Nanobody Design Against a Strongyloidea Glycosyltransferase Family 92 Protein

The surface covered by the nanobody consists of a group of strands, neighbouring loops rich in proline and histidine, and a helical patch with aromatic and charged side chains. It belongs to a glycosyltransferase family 92 protein from Strongyloidea, of which the sequence here may be a single domain. All structures and binding outcomes come from computation, and nothing has been measured experimentally.

Target: MTEKPNIGMLQFRTTWVLRNRKPPEKYEGDRTLSEHLPTLVFHNTSAIAPPGHTAKCVLDTRRVLLMWVHHVSIFFPGYDGAGVPTEKALIRHYRDLADDNWGTTWIHEVEKFGNFTMTNYPERLMRVLYANVKNRLSRVYRTL

Starting nanobody: EVQLVESGGGLVQAGGSLRLSCVASGISSLLGAVAWYRQPPGNERDWVATIQPSMRNYADSVKGRFTVSRDNAKNTLYLQMNSLEPEDTATYYCWDMTRHIWGQGTLVTVSS

A model of the two together, with the target as the first chain:
Amino acid sequence: MTEKPNIGMLQFRTTWVLRNRKPPEKYEGDRTLSEHLPTLVFHNTSAIAPPGHTAKCVLDTRRVLLMWVHHVSIFFPGYDGAGVPTEKALIRHYRDLADDNWGTTWIHEVEKFGNFTMTNYPERLMRVLYANVKNRLSRVYRTL
Amino acid sequence: EVQLVESGGGLVQAGGSLRLSCVASGISSLLGAVAWYRQPPGNERDWVATIQPSMRNYADSVKGRFTVSRDNAKNTLYLQMNSLEPEDTATYYCWDMTRHIWGQGTLVTVSS
Repeated sequence: MTEKPNIGMLQFRTTWVLRNRKPPEKYEGDRTLSEHLPTLVFHNTSAIAPPGHTAKCVLDTRRVLLMWVHHVSIFFPGYDGAGVPTEKALIRHYRDLADDNWGTTWIHEVEKFGNFTMTNYPERLMRVLYANVKNRLSRVYRTL
Repeated sequence: EVQLVESGGGLVQAGGSLRLSCVASGISSLLGAVAWYRQPPGNERDWVATIQPSMRNYADSVKGRFTVSRDNAKNTLYLQMNSLEPEDTATYYCWDMTRHIWGQGTLVTVSS
């Protein structure tokens, strides 16, 4: 059902949203979510990464022979990948910088893409996301 | 240890051409996304081009003039630069996006 029938992979470009607070040590309901839910509390956003950097892909598995983490390595003959325009879709990658992890190690690469700006997760989607996360967490922390 | 080494830079007249090379050592092949960046004197590094197994992308400022390619047998990435302009003067770096490794750079100077 594609408009380009030889496409076997769509590649999405990414942006980092920096998480500069440590994860919570315990769950206390709304207090924990208001302080720690990444889509609610983190807004410092990198410029869009160049094509191929930490990208995510959607595949047609009948057209792809070998997949790597961020790209297709080998297509079956006659098939190719395509980049998704950033105005159509963009990955928001919430990266941890508080716990001396991968984000802390590689932030210097991301800084080279351009200036950081403050952005929000879409407000309409945020209310549904919050409710769903809260519901999920009440089940997780009450499971015996 | 994996290393990337750029070469092919130099002084060239406006309108001229150069081919830069980026040779990888310490690995069996360059896989995934590999890019060229450039740093004009006194400025930040700018993205120039990316090559992936099935895609090539170029900055608007170099489209039609620059071509990125890869020779897997030689573990080498190339940047063919044609119709060079003084604004192309920069140190050019290759970058293995998968392994997060930069080369040391090669200087290109385009005189008017």

Residues are numbered sequentially along each chain, without an antibody numbering scheme. Each round alters the template, meaning the best design so far, and is compared with it. All substitutions are in the nanobody.

(1) The first substitution is S54→Y in CDR2, where the serine rests against F75 on a target strand. The variant is predicted to bind better and becomes the template. The tyrosine lies against both I74 and F75 and forms a hydrogen bond with the F75 backbone. Its ring probably covers hydrophobic surface that serine is too small to reach, while still offering a polar group.

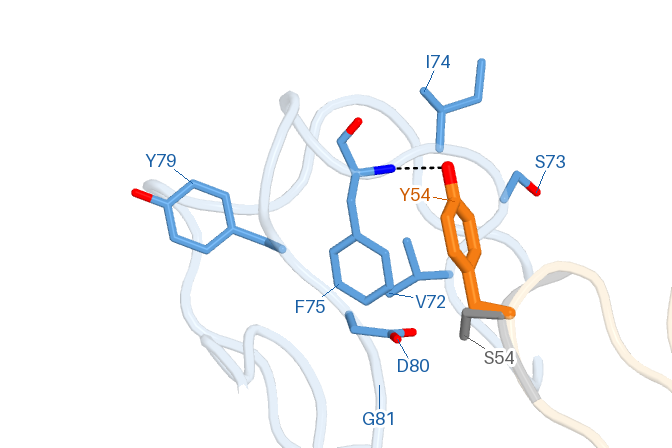
S54→Y beside target I74 and F75, with the old side chain gray, the new one orange and target residues blue. Each close-up shows one of several predicted models, with close polar atoms joined by dashes; only those that persist from model to model count as bonds in the text.

(2) N57→L replaces a CDR2 asparagine that touches the target's loop residue P51. Predicted binding is far worse, and the template stands. The variant cannot be placed reliably on the target. Although leucine might seem a natural partner for proline, the polar amide or its influence on CDR2 shape may matter more.

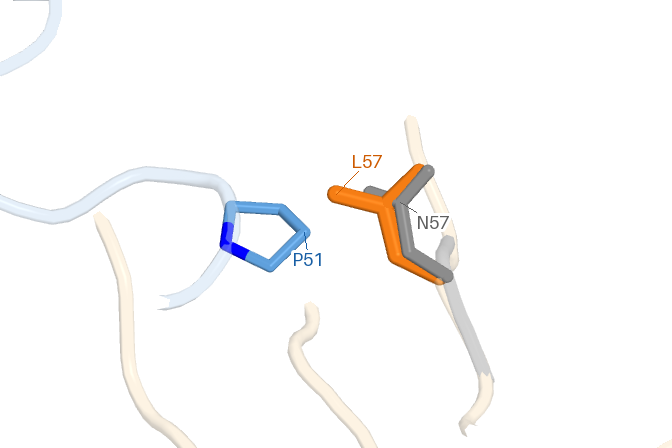
N57→L near target P51, with the variant overlaid on the template's pose.

(3) This round combines M55→L + R56→I in CDR2 with T98→R + R99→H in CDR3. Only M55 has steady target contacts, with Q11 and A82. The result is a better predicted binder, and all four substitutions are carried forward. L55 keeps those partners and adds M9, R98 lies against the target's W68, and I56 and H99 make no lasting contact. Framework Y37 gains a hydrogen bond to target H53, while the nanobody's A33 and M97 lose their packing against G52 and P50, respectively. A snug leucine and an arginine beside an aromatic ring are both plausible gains, but their contributions cannot be separated.

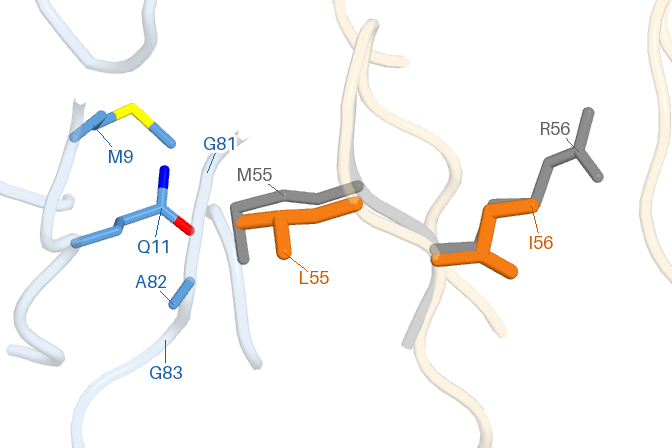
M55→L + R56→I, shown with target M9, Q11 and A82.

(4) In G32→R + A33→P + Q52→D + N57→L, the two original CDR1 residues graze the target's H71, Q52 donates or accepts a hydrogen bond with its Q11, and N57 meets its P51. The variant is predicted to bind far worse and is set aside. No dependable pose emerges. N57→L had this effect alone in round 2, so little can be inferred about the other substitutions.

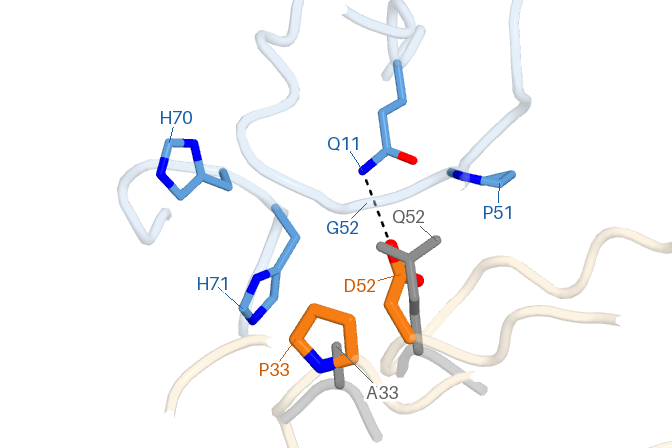
Q52→D and A33→P, shown with target Q11, P51, G52 and H71.

(5) Next comes G32→P + A33→S + T50→A + P53→A. In the template, G32 and A33 brush target H71, P53 sits against it, and T50 lightly contacts target P51 and H53. This is a far poorer predicted binder, and the template is kept. The nanobody adopts a different pose, in which P32 has no steady partner and S33, A50 and A53 only skim target L40, S34 and E123, respectively. Adding one proline and removing another may reshape the loops that recognize the original site.

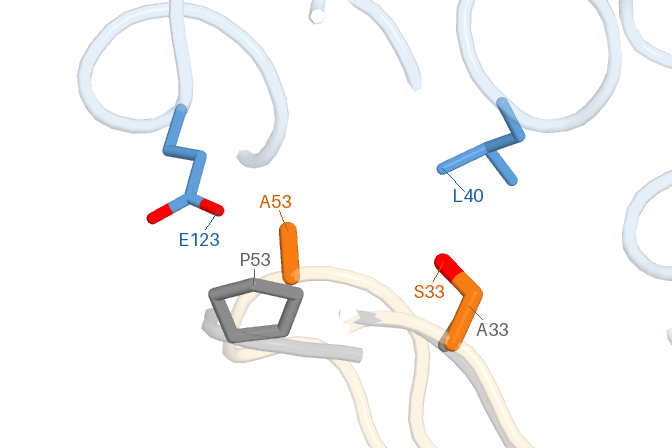
P53→A and A33→S near target L40 and E123, with the template overlaid on the variant's pose.

(6) A33→V + Y54→T + L55→M + R98→Q alters the light contact with target H71, the tyrosine at I74 and F75, the leucine at M9, Q11 and A82, and the arginine at W68. The combination is predicted to bind worse and is not retained. V33 grazes G52 and H71. T54 touches F75 and bonds to the V72 backbone but misses I74, M55 keeps only A82, and Q98 has no stable contact. The nanobody's M97 also leaves G52. The likely cost is thinner packing at several sites, with no single substitution clearly responsible.

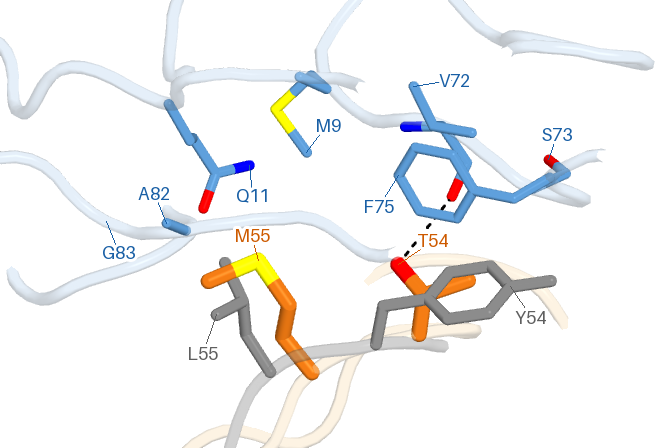
Y54→T and L55→M among target M9, Q11, V72, F75 and A82.

(7) N57→I places a branched hydrophobic residue where asparagine meets target P51. The variant is predicted to bind far worse, leaving the template unchanged. Isoleucine still touches P51, but the hydrogen bond from Y37 to target H53 disappears. Together with the leucine result, this suggests that asparagine supports the binding geometry in a way that hydrophobic contact cannot replace.

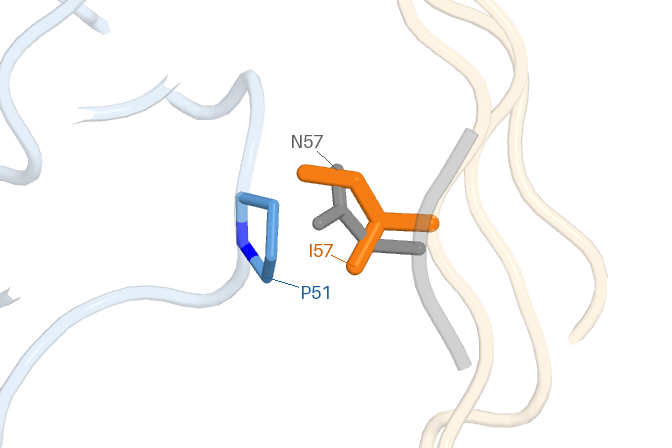
N57→I beside target P51.

(8) Y54→L exchanges the tyrosine that covers target I74 and F75 and bonds to the F75 backbone. A far poorer predicted binder results, and tyrosine stays. The model finds no convincing placement for the variant. Hydrophobicity alone seems insufficient here, perhaps because leucine has neither a flat ring nor a hydroxyl.

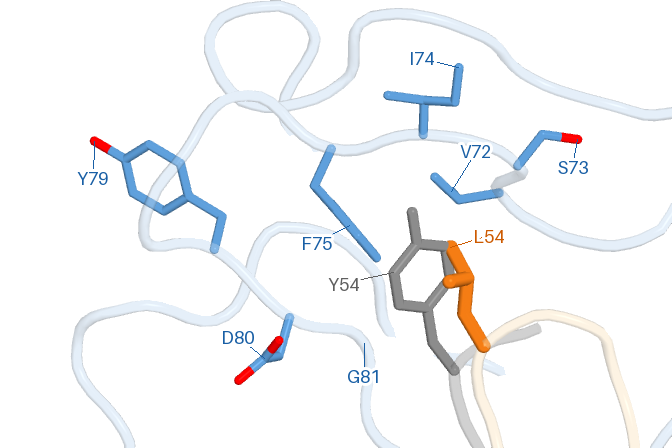
Y54→L, shown with the target strand from V72 to F75.

(9) Y54→T + R98→W changes the residues facing target I74 and F75 and target W68, respectively. The pair is predicted to bind far worse and is discarded. T54 touches S73 and F75 and bonds to the V72 backbone, while W98 retains the W68 contact. The nanobody's W95 gains contact with F113, and Y37 meets P50 but loses its bond to H53. The added packing apparently fails to offset the lost tyrosine interactions, arginine charge or Y37 bond.

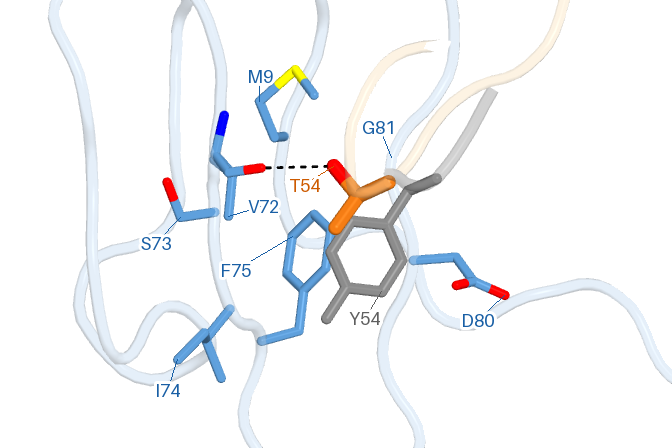
Y54→T beside target V72, S73, I74 and F75.

(10) A33→Q + Q52→S + P53→D + M97→F spans all three CDRs. A33 and P53 adjoin target H71, Q52 bonds to Q11, and M97 lies over G52 and H53. Predicted binding is far worse, so none is adopted. The variant has no trustworthy pose. Crowding at positions 33 and 97, a shortened hydrogen-bonding side chain and the loss of proline are all possible causes.

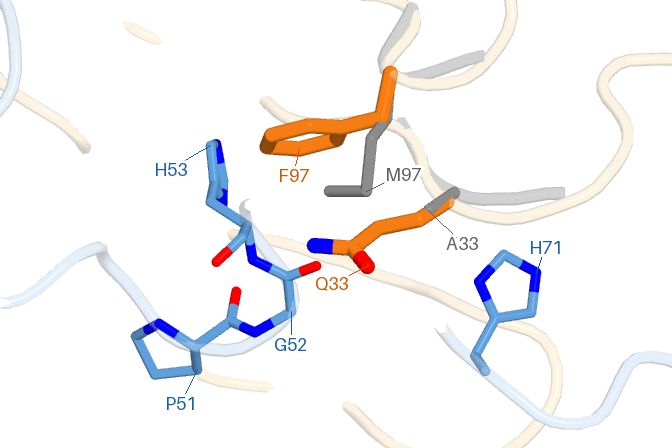
M97→F and A33→Q near target G52, H53 and H71, with the variant overlaid on the template's pose.

(11) G32→Y puts a large ring on a CDR1 glycine that only grazes target H71. The variant is a poorer predicted binder, and glycine is kept. Tyrosine makes equally marginal contact with H71. The nanobody's T50 and W95 gain packing against P51 and F113, respectively, but Y37 loses its bond to H53. The extra bulk may shift the interface without finding a useful partner.

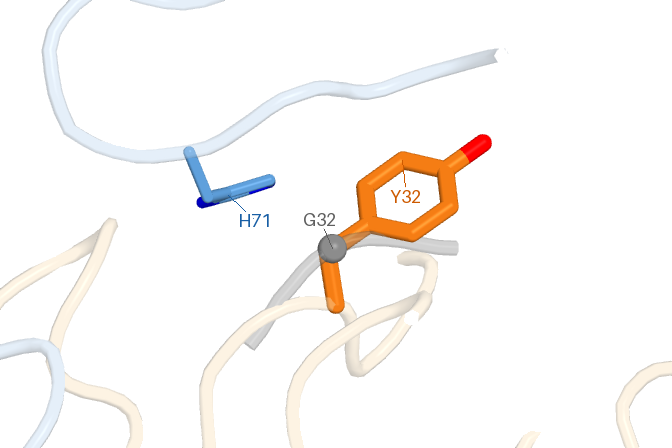
G32→Y beside target H71.

(12) S29→I + V34→L changes two CDR1 residues with no steady target contact. This variant is predicted to bind better and becomes the template. Neither new side chain engages the target consistently, so the contacts do not explain the gain. Improved packing within the nanobody is one possibility.

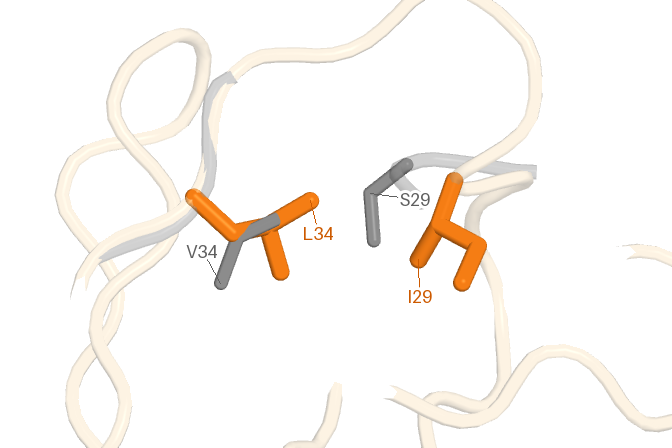
S29→I + V34→L, with the previous template overlaid on the variant's pose and no target residue near enough to draw.

(13) Y54→T + H100→K replaces the tyrosine at target I74 and F75 and a CDR3 histidine that contacts helical W106 and E109, forming a hydrogen bond with the latter. The pair is predicted to bind worse and is not carried forward. T54 keeps only F75 and K100 only W106, although L55 gains G81. Lysine does not engage E109 despite their opposite charges, suggesting that histidine's geometry suits this site, but the loss of tyrosine could also account for the outcome.

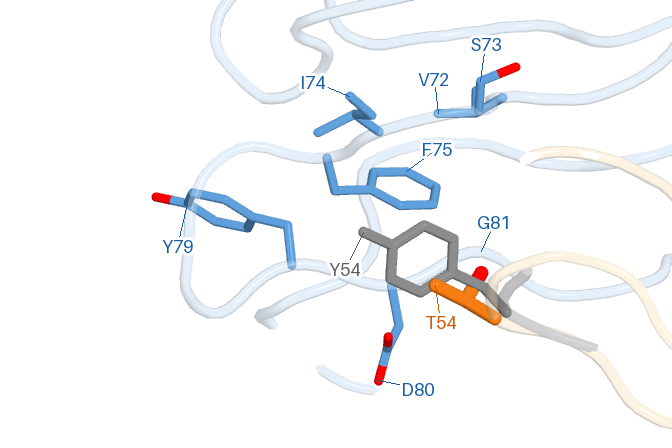
Y54→T, shown with target I74, F75 and G81.

(14) G32→P + L55→F + W95→Q + H100→T affects contacts across the site: G32 lightly with target H71, L55 with M9, Q11 and A82, W95 with H53, and H100 with W106 and E109. The design is a far poorer predicted binder, and the template remains. Its position on the target is unresolved. Removing two CDR3 rings, enlarging residue 55 or stiffening CDR1 could each disturb the fit.

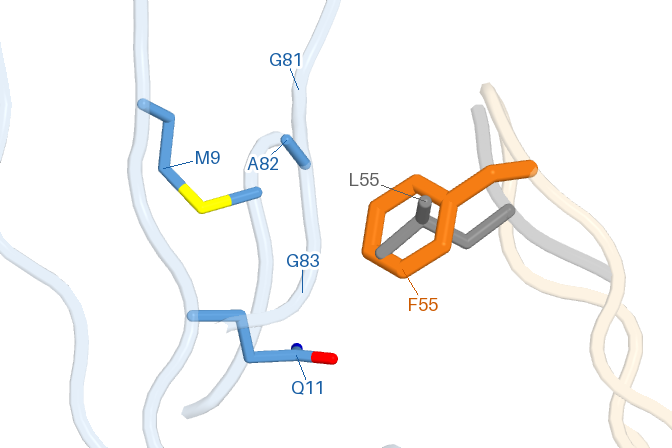
L55→F, shown with target M9, Q11 and A82.

(15) Y54→I again replaces the tyrosine spanning target I74 and F75. The variant is predicted to bind worse, and tyrosine is retained. Isoleucine touches F75 and G81 but loses I74 and the backbone hydrogen bond, while neighbouring L55 loses Q11. As with the other residues tried here, it probably cannot match tyrosine's combination of reach and polarity.

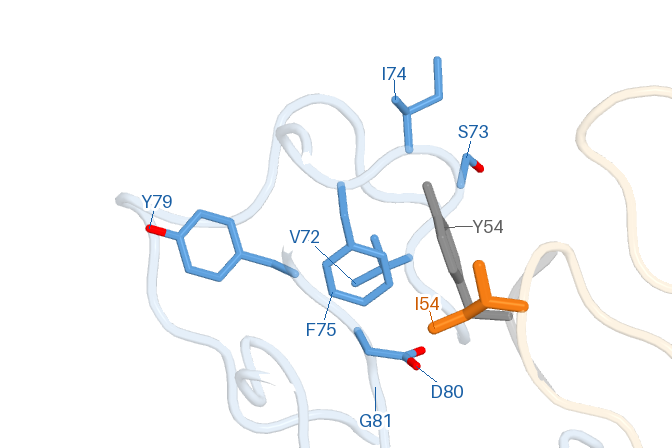
Y54→I beside target I74, F75 and G81.

(16) A33→F enlarges the CDR1 alanine that brushes target H71. Predicted binding is far worse, and alanine stays. The ring makes fuller contact with H71, but the nanobody's P53 loses contact with S73, R98 loses a hydrogen bond to S73, and M97 leaves G52. Phenylalanine appears to act as a wedge, gaining local contact at its neighbours' expense.

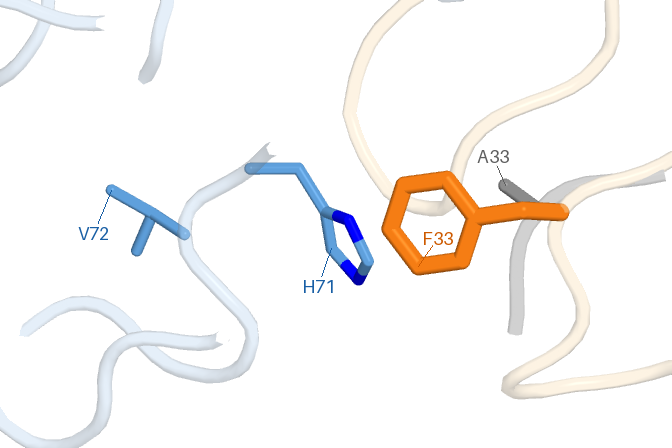
A33→F beside target H71 and V72.

The best design is the template from round 12, which carries S29→I + V34→L + S54→Y + M55→L + R56→I + T98→R + R99→H. It is predicted to bind far better than the starting nanobody, and its interface is modelled with confidence.

Final nanobody: EVQLVESGGGLVQAGGSLRLSCVASGISILLGALAWYRQPPGNERDWVATIQPYLINYADSVKGRFTVSRDNAKNTLYLQMNSLEPEDTATYYCWDMRHHIWGQGTLVTVSS

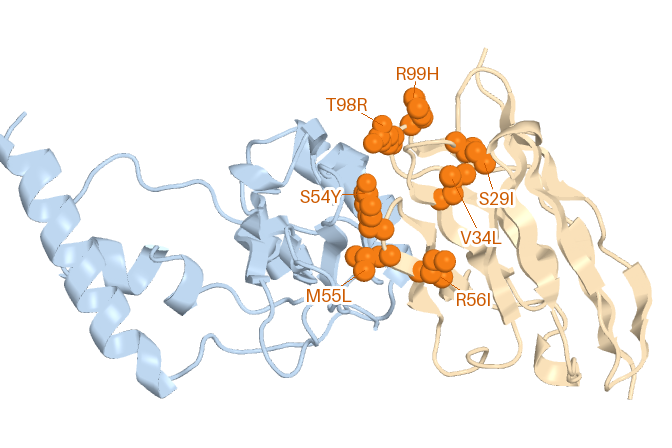
The whole final complex, with the target pale blue, the nanobody pale orange and side chains that differ from the start as orange spheres.

On the target's strands, the predictions favor tyrosine at nanobody position 54, covering I74 and F75 and bonding to the backbone. They also favor, with less direct evidence, leucine at 55 against M9, Q11 and A82, and arginine at 98, which lies against W68 and bonds to H71 and S73 in the final model. Nanobody Q52 supplies a hydrogen bond to Q11, and P53 fits against H71 and S73.

At the target loop from P50 to H53, the favored arrangement keeps the polar N57, hydrogen bonds from Y37 and T50, and hydrophobic cover from W47, W95 and M97. At the helical patch, it keeps H100 against target W106 and E109 and W102 against target K112, although neither is tested alone. Away from the contacts, the larger aliphatic pair I29 and L34 is preferred. The predictions argue against leucine or isoleucine at 54 or 57, aromatic bulk at 32 or 33, and replacing several established contact residues at once.